Scientist: How does a minibinder grip a surface that mixes arginines, serines and glutamines with exposed greasy side chains? The site is on a MarR family transcriptional regulator.

The target sequence is: MSEIDVLAGEALVADWRDLLARHAAAACALDRELGELHGLGMSEFEVLERLAEDEDAACDRLLRVQELAAMVHLSQSALSRLIGRLEKAGLVTRKMCELDRRGIYVTLTGDGRRRYEEARPLHREVLARTLAAPSGNPPGAVAPPRPEPAAPC

The starting binder is: GKELEEEFRKALNRLKEVFKKYEEKLSEEQKKLVKKLIKFMESGNADGAYDVFNKLIDSGGLPEEFYYEFMKAFMRLMDVFDAIEDEEQ

Structure prediction before any mutation:
Amino acid sequence: MSEIDVLAGEALVADWRDLLARHAAAACALDRELGELHGLGMSEFEVLERLAEDEDAACDRLLRVQELAAMVHLSQSALSRLIGRLEKAGLVTRKMCELDRRGIYVTLTGDGRRRYEEARPLHREVLARTLAAPSGNPPGAVAPPRPEPAAPC
Amino acid sequence: GKELEEEFRKALNRLKEVFKKYEEKLSEEQKKLVKKLIKFMESGNADGAYDVFNKLIDSGGLPEEFYYEFMKAFMRLMDVFDAIEDEEQ
Repeated sequence: MSEIDVLAGEALVADWRDLLARHAAAACALDRELGELHGLGMSEFEVLERLAEDEDAACDRLLRVQELAAMVHLSQSALSRLIGRLEKAGLVTRKMCELDRRGIYVTLTGDGRRRYEEARPLHREVLARTLAAPSGNPPGAVAPPRPEPAAPC
Repeated sequence: GKELEEEFRKALNRLKEVFKKYEEKLSEEQKKLVKKLIKFMESGNADGAYDVFNKLIDSGGLPEEFYYEFMKAFMRLMDVFDAIEDEEQ
């Protein structure tokens, strides 16, 4: 392995670690602040947002659980548990579409829509603070000091 | 705990009963998919069960009555499974 190949690999790992750190910081802040002020986790908010966006697209097509899992980057079992919690809270419902018989669909309730709309400004504010921050480790740099752990959630 | 495990057994048995009721109306491939789904649930492999469930639904040609009864039974089974997983946390 050439010296150039080793340095490229080190830069790639540094970029990967920066991505992880930025995601962890954003996720931690979202979970804490949305949880505190709106009773929602980050993934719960993402599900509500995807459902609201699908509804706003004026599409007659209902969003299947399989499609939603891919959109929010969860396994189907993890999404199922999350949907169960949202349904128990009255924010979504699961339905079976009789006409096209294409599985289980999830829809936003009126309460779910209101909760999403109320939480959305905070969600955007948190993203602006956490994703606008400069990257900690530029590619190809000599091994910099390890980044600080993310603030506790 | 023990009550949720009994509800899981009841829900799984209901799914098996729906399969038995409609078995002769299903294609050989559809029967294989249902049997595979049941095996995944017996082993606690929810993601495997979801994958097979999606294949079964996407296969098309399911008898209408089987579709509705099987879907209801599957949704109930997954609700109970999820409650067990939540309790273990």

Colleague: Polar groups need partners to replace the water they lose, and greasy ones need cover. Every complex and binding outcome here is computed, not measured.

Scientist: Take Y50F+E64N. On binder helix 3, Tyr50 lies against target Gln76, Ser77 and Ser80, hydrogen-bonding to the last. On helix 4, Glu64 grazes target Arg101. Which way does this push binding?

Colleague: Nowhere much, as predicted, so the start remains the current lead. Phe50 keeps the packing, and Asn64 hydrogen-bonds to Arg101. The hydroxyl may be dispensable.

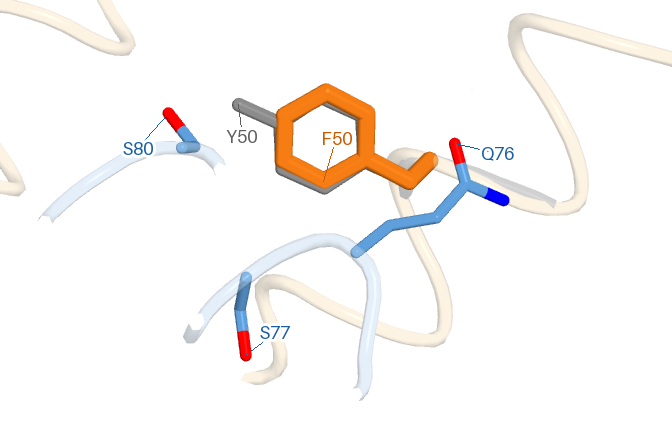
Y50F beside target Gln76, Ser77 and Ser80, with the old side chain gray, the new orange and target residues blue. Here and below, any dashes link polar atoms that lie close in one sampled model; some don't hold up in repeat predictions, and the text doesn't count them.

Scientist: Should F74L+D86A go into affinity maturation? Both are on helix 4: Phe74 has no lasting target contact, and Asp86 skims target Arg81 and Arg85.

Colleague: No; predicted binding falls. Neither replacement engages the target. Lost charge attraction or altered packing within the binder could be responsible.

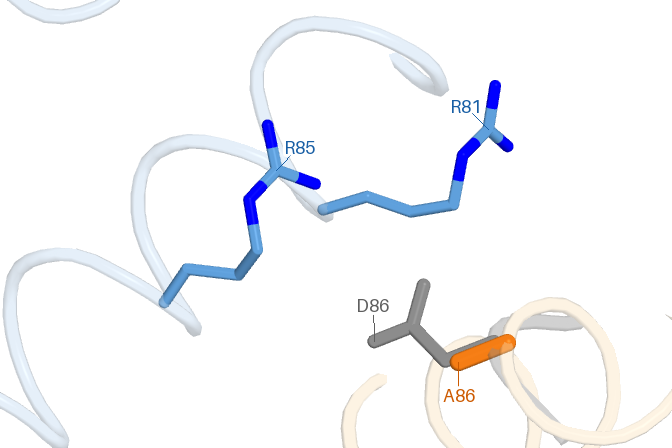
D86A with target Arg81 and Arg85.

Scientist: Is D47T+L62N worth pursuing? Asp47, on helix 3, hydrogen-bonds to target Ser77 and the backbone of Gln76 and Ser77. The backbone of loop residue Leu62 bonds to target Arg101.

Colleague: No, it is predicted to bind far worse, with no reliable placement. Threonine may poorly replace a carboxylate that accepts backbone hydrogen bonds, though the loop change could also matter.

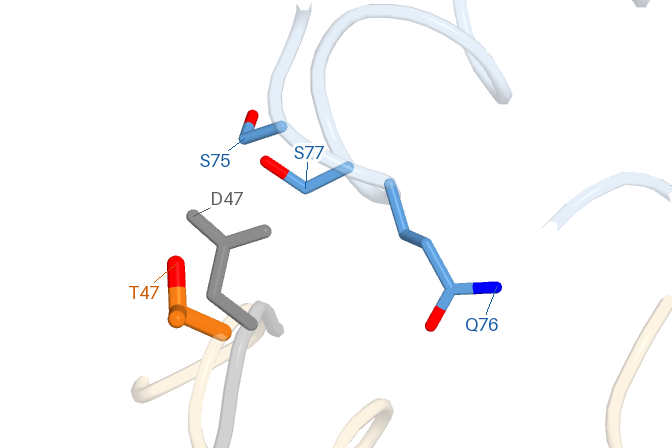
D47T with target Ser75, Gln76 and Ser77.

Scientist: Where does N54Q+Y67W take binding? Asn54, on helix 3, touches target Gln66 and hydrogen-bonds to Gln76. Tyr67, on helix 4, meets target Arg101 and bonds to Gly103's backbone.

Colleague: Downward, in the prediction. Gln54 bonds to Gln66 instead, Trp67 keeps only the Arg101 contact, and binder Asp58 loses its salt bridge to target Arg64. The larger residues may shift the fit.

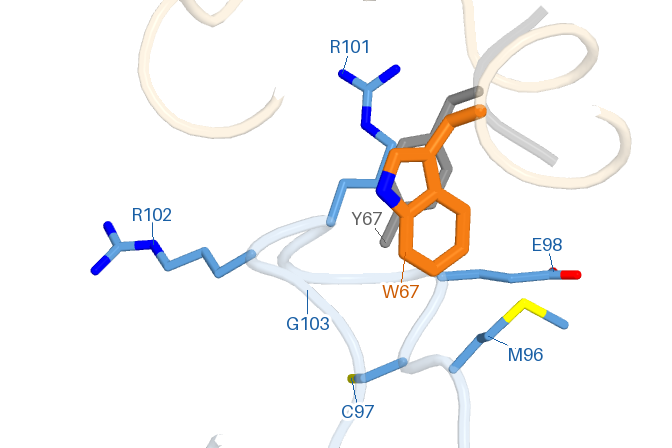
Y67W with target Met96, Cys97, Glu98, Arg101, Arg102 and Gly103.

Scientist: Does D47Q+N54H belong in the maturation round? It replaces both binder residues that hydrogen-bond to target Gln76.

Colleague: No; expected binding drops sharply, and the docking is uncertain. Losing the charge at 47 or the small amide at 54 may disrupt that polar network.

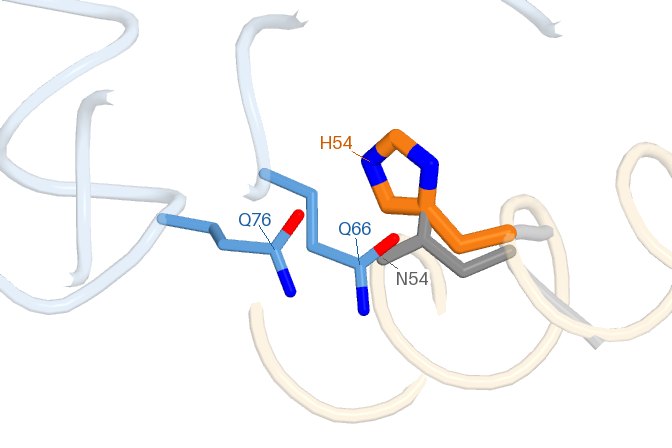
N54H, laid onto the earlier design's pose, with target Gln66 and Gln76.

Scientist: Is D58N+E64R worth following up? Asp58, on helix 3, pairs with target Arg64, while binder Glu64 brushes target Arg101.

Colleague: No, modelled binding is weaker. Asn58 forms no salt bridge, and the binder's new arginine sits near target Arg101. Both changes probably make the binder less welcome among these positive charges.

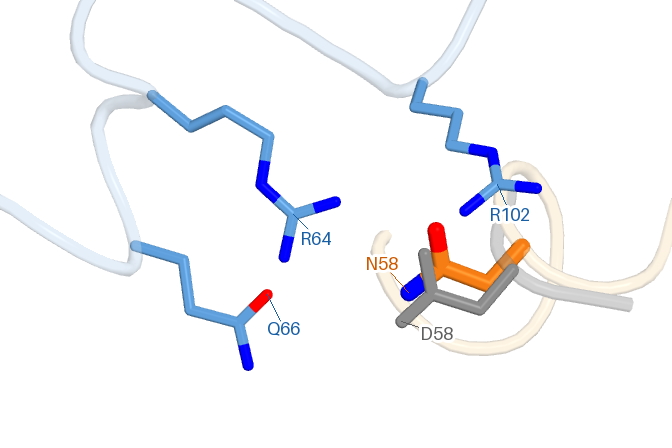
D58N with target Arg64, Gln66 and Arg102.

Scientist: Which direction for D47E+M75L? Asp47 holds the backbone of target Gln76 and Ser77, and Met75, on helix 4, rests on target Ile104.

Colleague: Predicted binding goes down. Yet Glu47 keeps the hydrogen bonds and Leu75 still meets Ile104, so the contacts don't explain it.

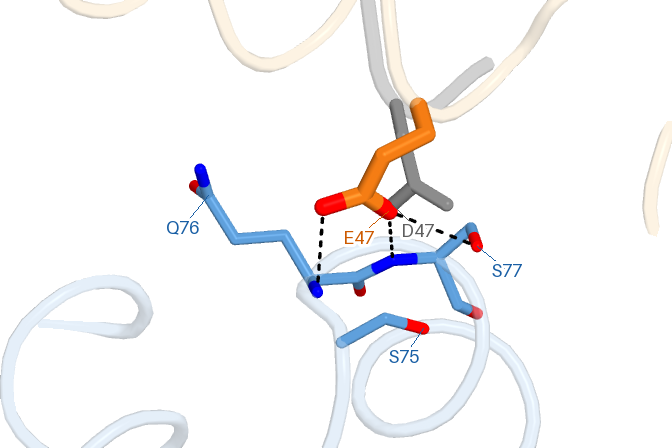
D47E with target Ser75, Gln76 and Ser77.

Scientist: Would you take Y67F+D82F into maturation? Tyr67 bonds to target Gly103's backbone. Asp82, on helix 4, touches target Arg81 and hydrogen-bonds to Ser80.

Colleague: Optional; predicted binding hardly moves, and the current lead stays. Both hydrogen bonds go, but Phe82 covers target Ser77, Ser80 and Arg81, and binder Glu85 gains a salt bridge to Arg81. These may compensate.

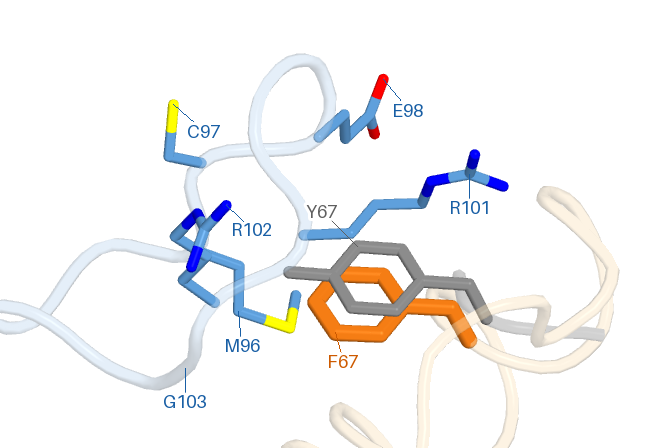
Y67F with target Met96, Cys97, Glu98, Arg101, Arg102 and Gly103.

Scientist: Is D51N+N54Y a candidate to pursue? Asp51, on helix 3, just reaches target Gln76, to which Asn54 hydrogen-bonds.

Colleague: No, it is expected to bind worse. Asn51 makes no sustained contact, and Tyr54 leans on target Gln66 and Gln76 without that bond. Bulk may be a poor substitute for a well-placed amide.

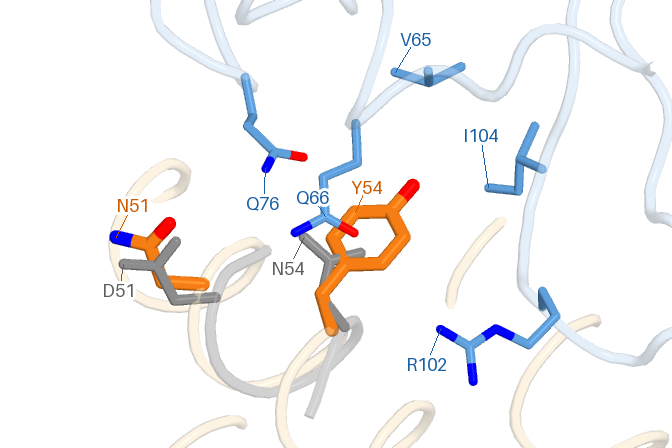
N54Y and D51N with target Val65, Gln66, Gln76, Arg102 and Ile104.

Scientist: How does M71T+D82N move binding? Met71, on helix 4, contacts target Met96, Gly103 and Ile104, while Asp82 meets target Ser80 and Arg81.

Colleague: Upward, by prediction, making this the current lead. Thr71 still touches Met96 and Ile104, and Asn82 keeps the Ser80 hydrogen bond. A compact residue may sit better against those target strands, but neither change can be credited alone.

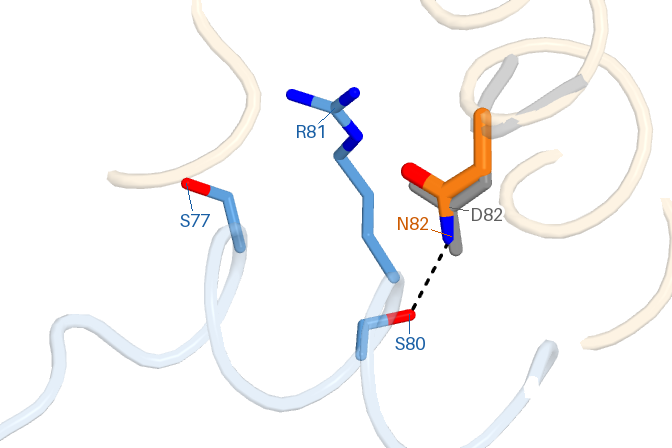
D82N with target Ser77, Ser80 and Arg81.

Scientist: Should Y50R+N82A go into maturation on that background? Both binder residues currently hydrogen-bond to target Ser80.

Colleague: No; computed binding is far weaker, with no dependable pose. Phenylalanine was tolerated at each position, so lost packing or the added positive charge seems likelier than lost hydrogen bonds alone.

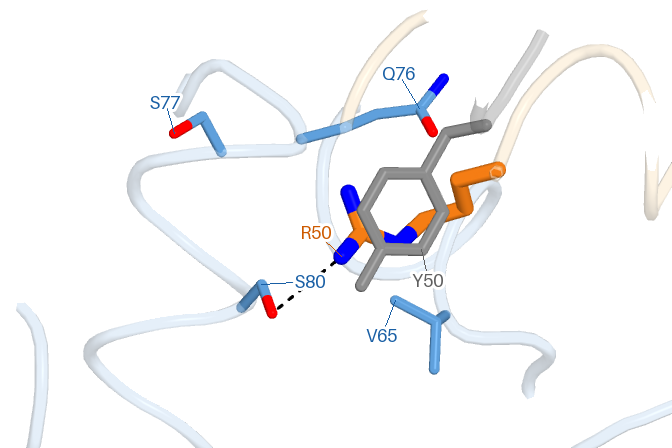
Y50R with target Val65, Gln76, Ser77 and Ser80.

Scientist: Is Y68W+T71Y worth pursuing? Tyr68, on helix 4, lies against target Met96 and Glu98, and Thr71 against Met96 and Ile104.

Colleague: No, it is predicted to bind much worse, and its placement is unresolved. Enlarging both neighbors probably crowds the surface around Met96.

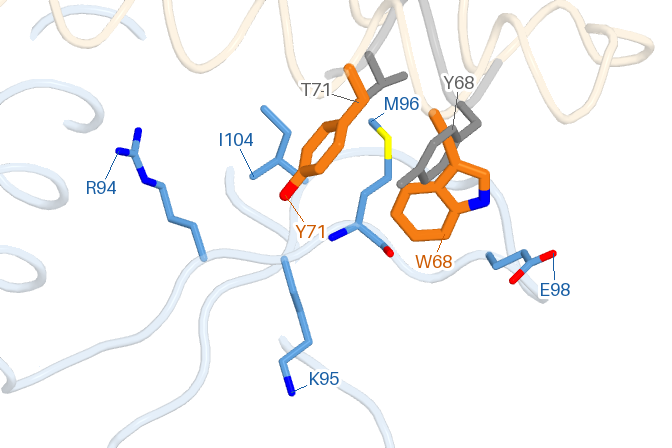
Y68W and T71Y with target Arg94, Lys95, Met96, Glu98 and Ile104.

Scientist: Which way does Y50E+D86Y push things? Tyr50 covers target Gln76, Ser77 and Ser80, and in the current lead Asp86 forms a salt bridge with target Arg81.

Colleague: Steeply downward, in the model. Glu50 hydrogen-bonds to Ser80 and Ser77's backbone, but Tyr86 loses Arg81, and binder Asp51, Asn54 and Asn82 each lose a hydrogen bond. Polar contacts apparently cannot make up for the ring and salt bridge together.

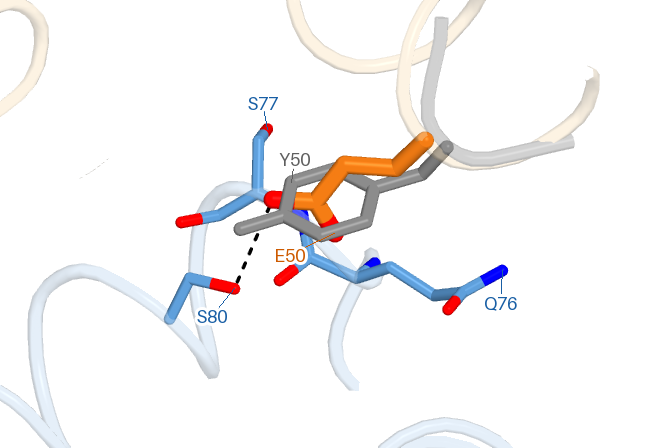
Y50E with target Gln76, Ser77 and Ser80.

Scientist: Does Y50F+Y67F merit a place in maturation? Tyr50 bonds to target Ser80. Tyr67 now touches target Met96, Arg101 and Gly103, bonding to the backbone of Cys97 and Gly103.

Colleague: Yes; predicted binding improves, and it becomes the current lead. Phe50 keeps its packing, Phe67 settles against target Cys97 and Arg102, and binder Met75 reaches Met96. Perhaps those hydroxyls never repaid the cost of shedding water. Each change appeared earlier in a neutral pair, so context may matter.

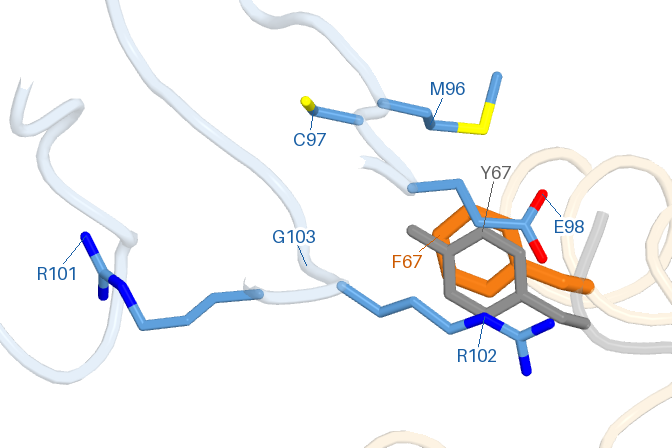
Y67F with target Met96, Cys97, Glu98, Arg101, Arg102 and Gly103.

Scientist: Is D79L+D86S worth taking further? On helix 4, Asp79 forms a salt bridge with target Arg94, and Asp86 with target Arg81.

Colleague: No, expected binding is far worse, and no trustworthy pose emerges. Removing both carboxylates probably leaves those arginines poorly matched.

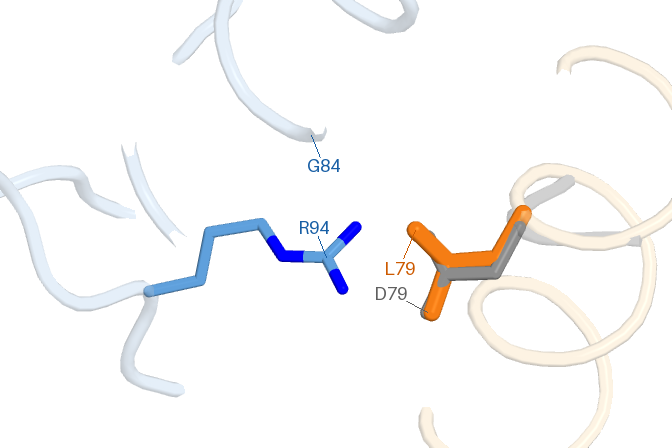
D79L, laid onto the earlier design's pose, with target Gly84 and Arg94.

Scientist: Which design comes out best overall?

Colleague: The one carrying Y50F+Y67F+M71T+D82N, predicted to bind far better than the start, with a confidently modelled interface.

Its sequence is: GKELEEEFRKALNRLKEVFKKYEEKLSEEQKKLVKKLIKFMESGNADGAFDVFNKLIDSGGLPEEFFYEFTKAFMRLMDVFNAIEDEEQ

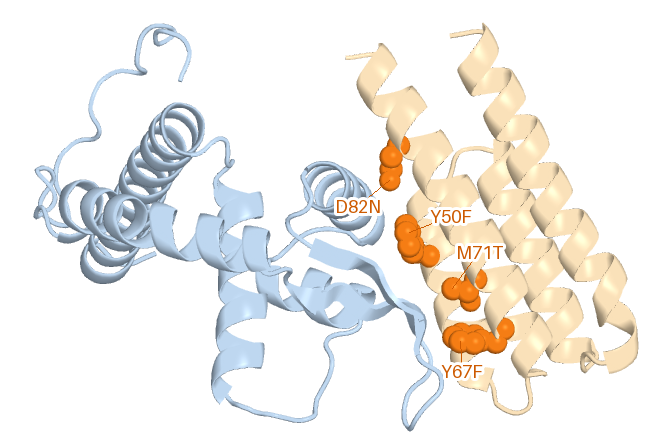
The final complex, target pale blue and binder pale orange, with side chains that differ from the start as orange spheres.

Scientist: So what does this target want?

Colleague: The predictions favor acids facing its arginines: binder Asp58 at target Arg64, Asp79 at Arg94, and Glu85 and Asp86 at Arg81. They favor short polar side chains, with Asp47 at target Ser77, Asn54 at Gln76 and Asn82 at Ser80. Phenylalanine suits binder positions 50 and 67, while Tyr68, compact Thr71 and Met75 cover the target's Met96 and Ile104 patch.

Changes came in pairs, so individual blame is uncertain. Still, the predictions argue against replacing Asp47, removing the salt-bridging acids, enlarging 54, putting charge at 50, or crowding 67, 68 and 71 with bigger rings.